A methionine exposed on a helix of the TRASH domain-containing protein marked the site, a patch of nonpolar side chains bordered by arginines and the edge of a strand. Facing it was a 74-residue minibinder with two helices.

Target sequence: MQDPVCKMEVENTTPYRINYRGITYYFCSKGCLDEFKKNLTKYVSPADLNKKIDVKIVYCRPCKYMDRALNLARDILSYFEEVNVELVQGDRGILDIYVNDELVFSRYIEKRFPESEEILKSIGQKLQLARQS

Starting binder: RKFAKRPKMNYSRRNIRQLIRIYRNLYYNLRKDYYRDYRKGKRKGKKYFDMAEDVREEMEDLMEDYMDFLEENQ

This is the structural model for those sequences.
């Protein structure tokens, strides 16, 4: 892995790392990590800086899915530094999750509740695909 | 508390503020549902009151964590 600040090769085992918009960056030192955080526009491409991650969670409030929606929102906001999350009231047993207006999970389709890990992975994959395009 | 116990939060300043706004909006809408049902004599409104109180308590905890976070990072 290459440190984006100093360009030095680093192992992915370094304690100096940050996940920014689904991409993990690795650093040789705390100084490089802090410089990255201070000057994102210098080290992150404009496409990655301007790519919005908008998550919408549509949940059935009468069905008491509020706790599940909130737990997921907390996990997303804890994992991604630059992300927007919106909770939208629904009904009829809905639990739908959209990332940038694309449906990535539906309780109706999947016949189960989502795990946070699979949703976090889906968001990260969408960001990486958008970066490549 | 209705929500599962959490370890110490690792939110950015931006994201914890966003989470507080989510809880505030949810609290407001649950209170609105409660008053709507209460005015109509519907007992189902009680669950919205209870849900709103759970949200308020969690929001207050987040606000305390945020204030502590600001003090520790000055």

Nothing here was measured: the structures were predicted, and every effect on binding came from scoring the modelled interface. Each design made one substitution in the incumbent, the best binder so far, and only a superior design replaced it.

## Design 1: L30I

Binder L30, in helix 1, lay against target R61 and M66. With isoleucine there, the design was inferior by the score. I30 kept M66 but lost R61, suggesting that branching nearer the backbone fitted this spot less well.

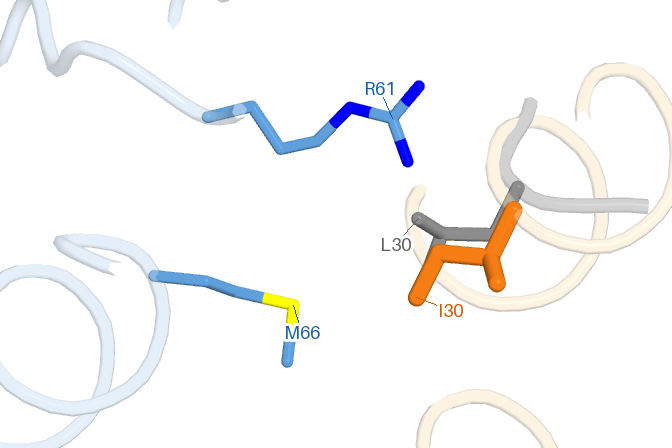
L30I beside target R61 and M66, with the old side chain gray, the new one orange and target residues blue. Each close-up shows one of several predicted models, with close polar atoms joined by dashes; only those that persist from model to model count as bonds in the text.

## Design 2: Q18F

Binder Q18, in helix 1, touched target L77 and N84 and hydrogen-bonded to the backbone of V83 and V85. Phenylalanine left the score about level. The ring met target L77, N84 and V85, so nonpolar contact may have offset the lost hydrogen bonds.

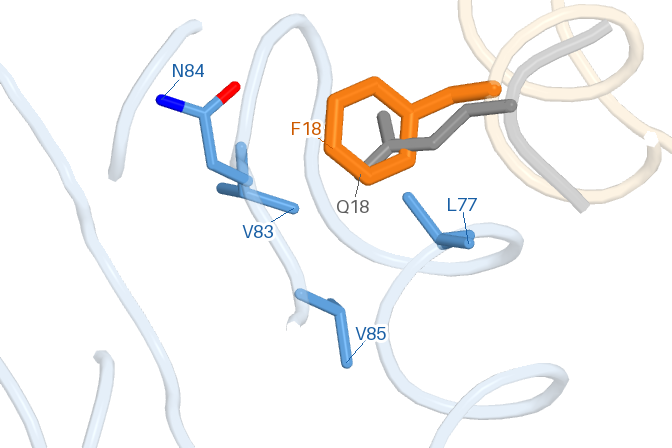
Q18F with target L77, V83, N84 and V85.

## Design 3: V55G

From helix 2, binder V55 rested on target M66. The glycine design was far inferior by the score. G55 made no lasting target contact; removing the side chain probably both uncovered the methionine and loosened the helix.

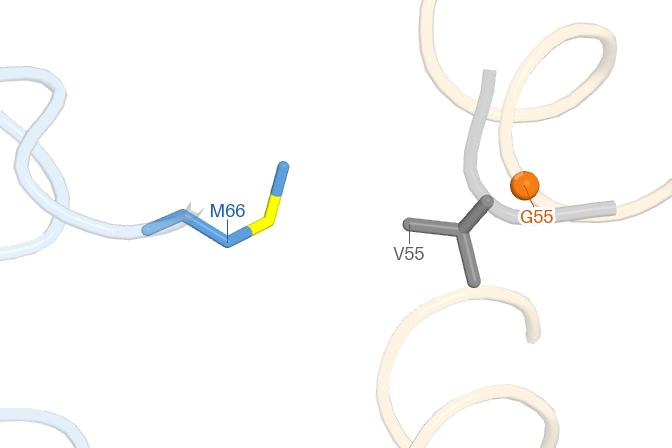
V55G beside target M66.

## Design 4: N15V

Binder N15, in helix 1, touched target L77 and hydrogen-bonded to the backbone of L77, F80 and E81. Valine scored on a par with the incumbent. It retained only the packing against L77, but new hydrogen bonds, from binder Q18 to target N84 and binder R21 to the target V85 backbone, may have compensated.

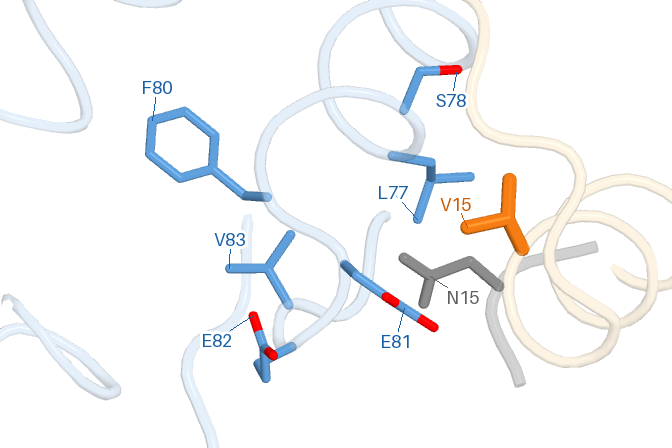
N15V with target L77, S78 and F80 through V83.

## Design 5: R14K

In helix 1, binder R14 formed a salt bridge with target E82 and hydrogen bonds with N84 and the V83 backbone. The score hardly moved with lysine. K14 kept the bridge, lost the hydrogen bonds and approached the like charge of target K52. Positive charge seemed sufficient here.

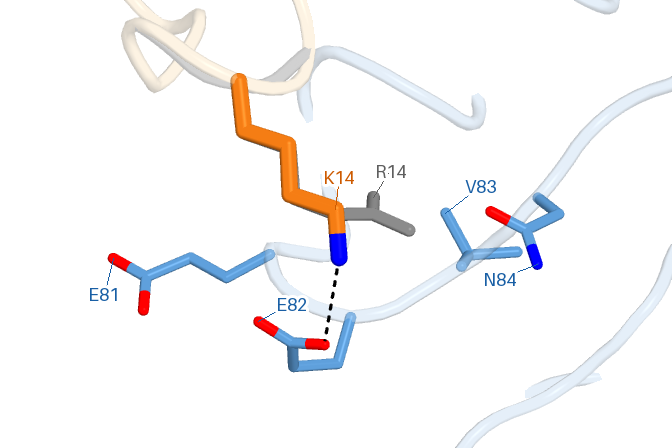
R14K with target E81, E82, V83 and N84.

## Design 6: Q18I

Isoleucine replaced binder Q18, which touched target L77 and N84 and bonded to the V83 and V85 backbone. The result was roughly a tie. I18 contacted only target L77, while binder M9 gained target S78 and binder L26 gained target L87. As with phenylalanine, the glutamine's hydrogen bonds appeared dispensable.

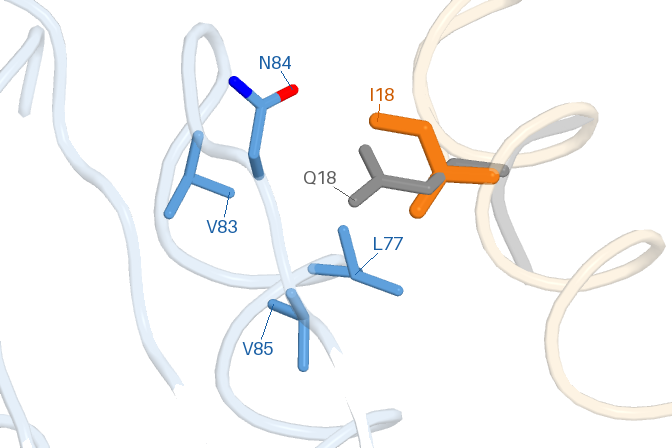
Q18I with target L77, V83, N84 and V85.

## Design 7: L30K

Binder L30, packed against target R61 and M66, became lysine. By the score, this design was far inferior. K30 touched only M66, binder M51 lost that methionine, and binder R36 came close to target R61. Placing a positive charge between a nonpolar side chain and an arginine probably added to the cost of losing leucine's shape.

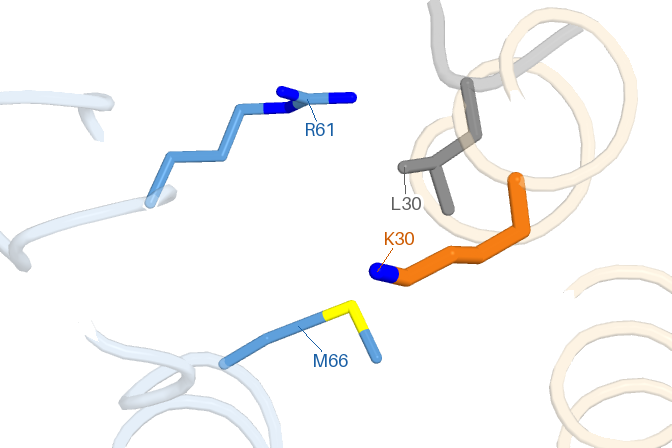
L30K beside target R61 and M66.

## Design 8: I22Y

Midway along helix 1, binder I22 sat against target V85. Tyrosine made the design far inferior by the score. The complex could not be modelled reliably, so no new contacts could be read; the ring may have been too bulky for this central position.

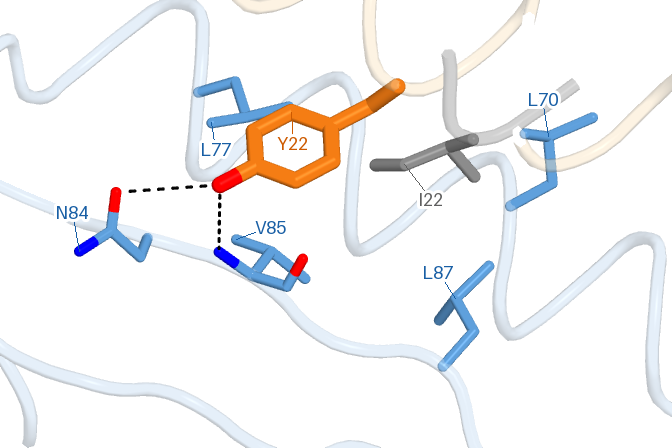
I22Y with target L70, L77, N84, V85 and L87.

## Design 9: E58D

Binder E58, in helix 2, had no persistent partner on the target. Shortening it to aspartate proved superior by the score, and this design became the incumbent. D58 also lacked a partner, but binder Y11 now met target R74 and binder L26 met target L87. The benefit may have been indirect, through how the binder settled.

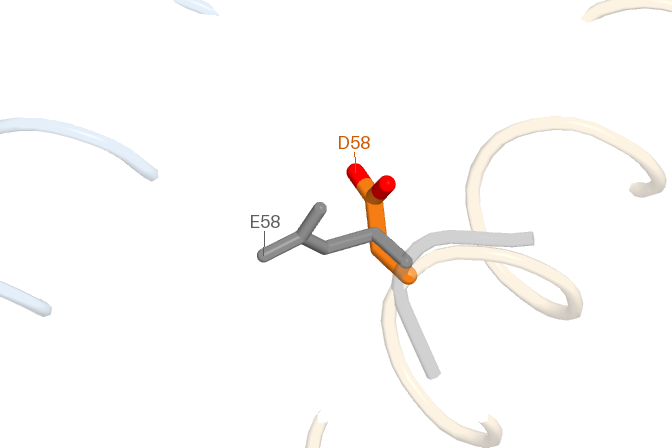
E58D, with no target residue near enough to draw.

## Design 10: Y48D

In the new incumbent, binder Y48 of helix 2 leaned on target R61. Aspartate there was inferior by the score. D48 did form a salt bridge with R61, but an ion pair competing with water perhaps could not replace the ring's broad contact.

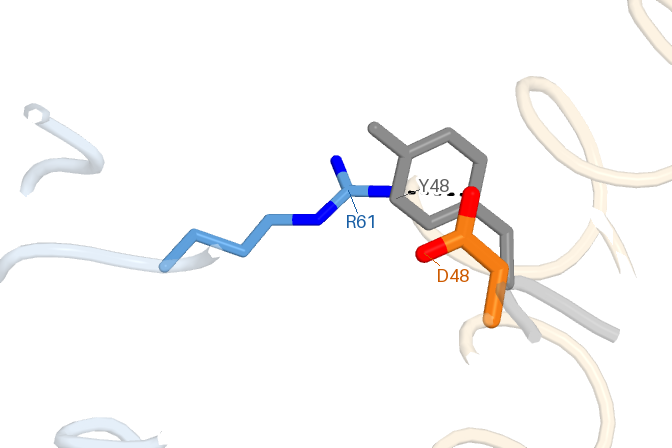
Y48D beside target R61.

## Design 11: N73Y

Binder N73, in the C-terminal tail, held no regular contact with the target. Tyrosine made little difference to the score. It found no partner either, the likely reason for the tie.

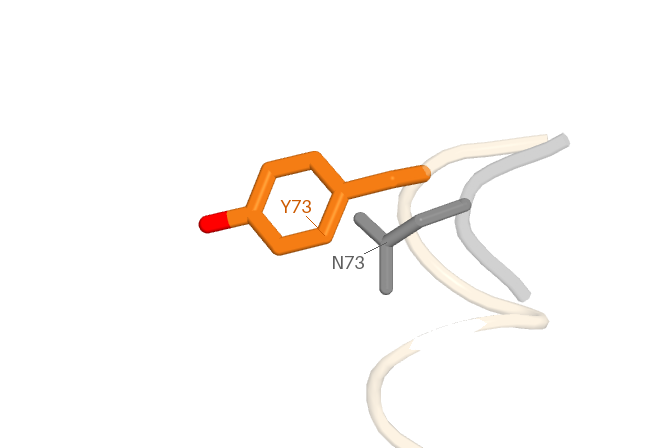
N73Y, with no target residue within drawing range.

## Design 12: Y35E

Binder Y35, in helix 1, did not consistently engage the target. The glutamate design roughly matched the incumbent. E35 also stayed outside the interface, where a new charge presumably mattered little.

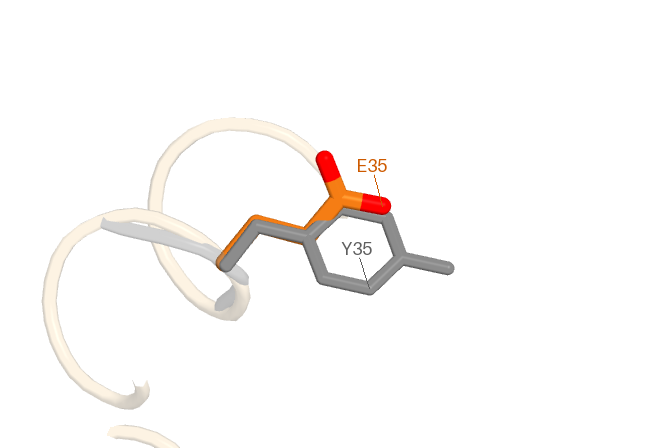
Y35E, with the old binder laid onto the new pose and no target residue close enough to show.

## Design 13: Y23R

Binder Y23, in helix 1, covered target L70 and hydrogen-bonded to R74. The score judged arginine inferior. R23 still touched L70 but brought a positive charge near target R74. The binder shifted, its Y11 losing target R74 and L77 and its L26 losing target L87, plausibly through charge repulsion.

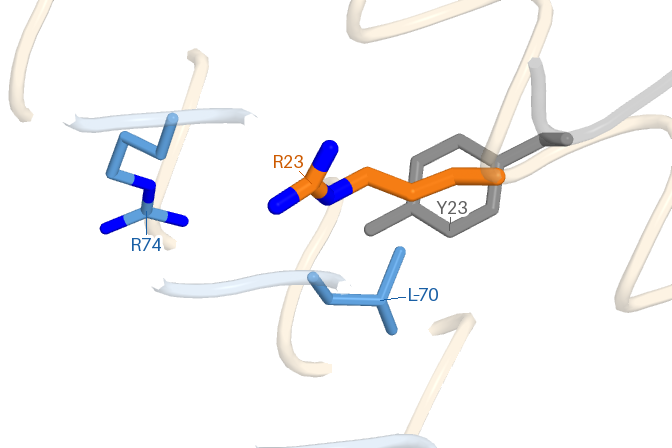
Y23R with target L70 and R74.

## Design 14: L26I

Binder L26, in helix 1, nestled among target M66, L70 and L87. Its isomer scored about the same. I26 lost L87 but held M66 and L70, which apparently preserved enough nonpolar packing.

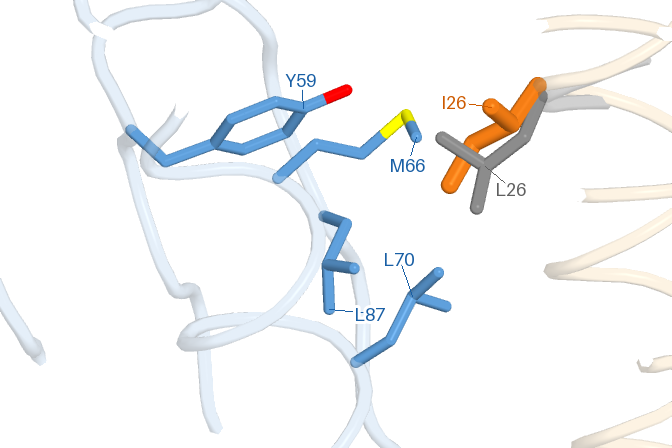
L26I with target Y59, M66, L70 and L87.

## Design 15: I20K

Binder I20, in helix 1, had no stable target contact. The lysine design was superior by the score and became the incumbent, carrying E58D+I20K.

K20 had no target partner either, but the pose moved. Binder F3 gained target M66 and D67, and binder R6 gained target L70. Meanwhile, binder D33 and Y48 released target R61, and binder M51 left target M66. Lysine may have suited a water-facing position, though this exchange of contacts did not clearly explain the gain.

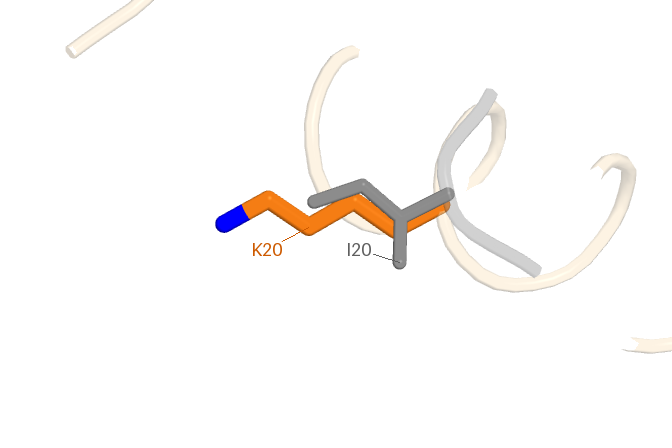
I20K, with no target residue near enough to draw.

## Design 16: I22W

Binder I22 now touched both V85 and L87 of the target. With tryptophan, the design was far inferior by the score. W22 reached target L70, A73, L77 and L87 and hydrogen-bonded to the V85 backbone. However, binder R6 lost target L70, binder Y11 its hydrogen bond to target R74, and binder L26 target Y59. Together with the tyrosine result, this suggested that a large ring here disturbed the surrounding interface.

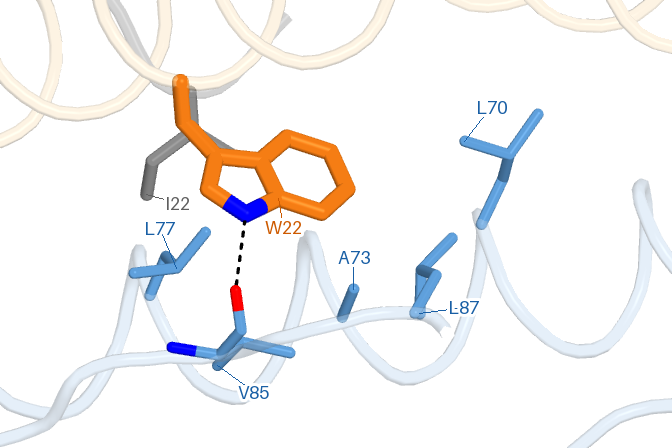
I22W with target L70, A73, L77, V85 and L87, the old binder laid onto the new pose.

## Design 17: M9L

In the N-terminal loop, binder M9 touched target S78. Leucine was about even by the score. L9 added target R74, and the backbone of binder N10 bonded to S78, but binder R6 lost packing against target L70 and N71, and binder Y11 its bond to R74. Gains and losses probably cancelled.

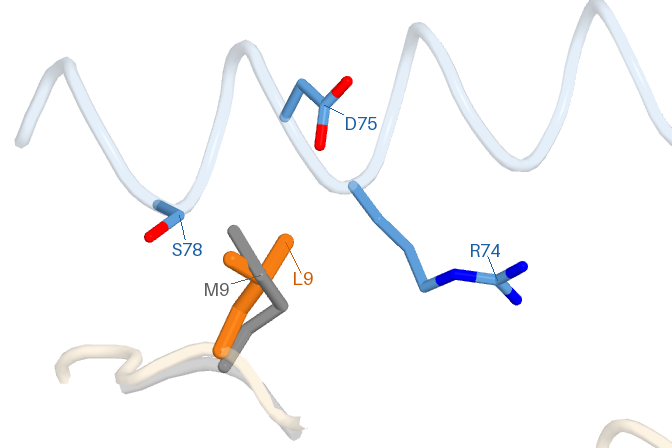
M9L with target R74, D75 and S78.

## Design 18: E72V

Binder E72, at the end of helix 2, only grazed target R74. Valine left the score essentially unchanged. V72 had no lasting contact, and binder F3 and R6 shed some packing, so these peripheral interactions seemed to contribute little.

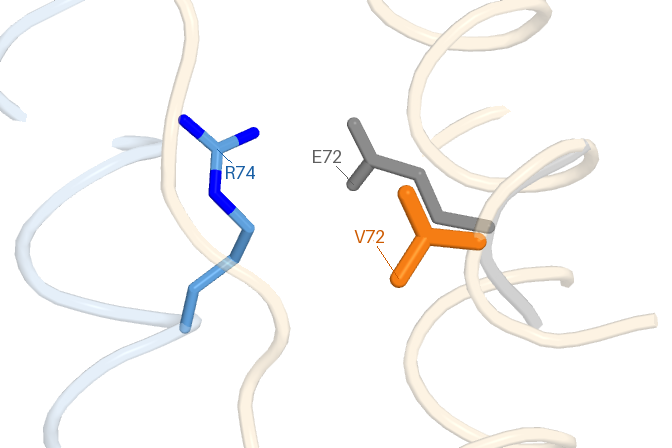
E72V beside target R74.

## What the target favored

The best design overall was E58D+I20K, far superior to the start by the score, with a confidently predicted interface.

Final binder: RKFAKRPKMNYSRRNIRQLKRIYRNLYYNLRKDYYRDYRKGKRKGKKYFDMAEDVREDMEDLMEDYMDFLEENQ

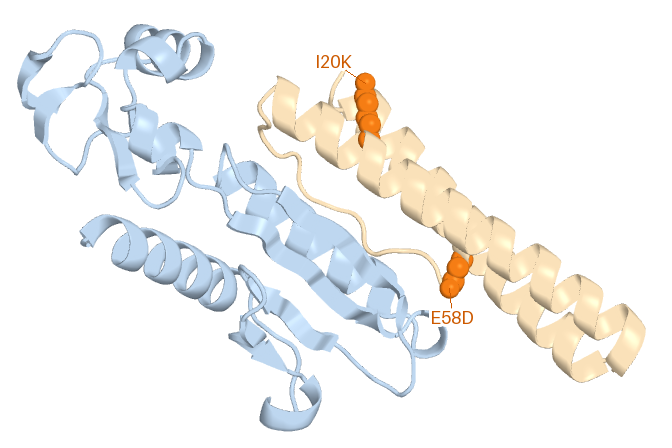
The final complex, target pale blue and binder pale orange, with the side chains changed by E58D+I20K as orange spheres.

The predictions favored a nonpolar binder core over target M66, L70, V85 and L87: isoleucine at position 22, leucine or isoleucine at 26, leucine at 30 and valine at 55. Beside it, binder Y23 suited target L70 and R74. The polar rim was more forgiving, accepting arginine or lysine at binder position 14, opposite target E82, and nonpolar replacements at 15 or 18.

The predictions also favored binder K20 and D58. Neither had a target partner when introduced, although in the final model D58 joined binder D54 in salt bridges with target R61 and K64.

The choices to avoid in the binder, by these predictions, were large aromatics at 22, glycine at 55, aspartate in place of tyrosine at 48, isoleucine at 30, and positive charges at 23 or 30, next to target R74 and R61.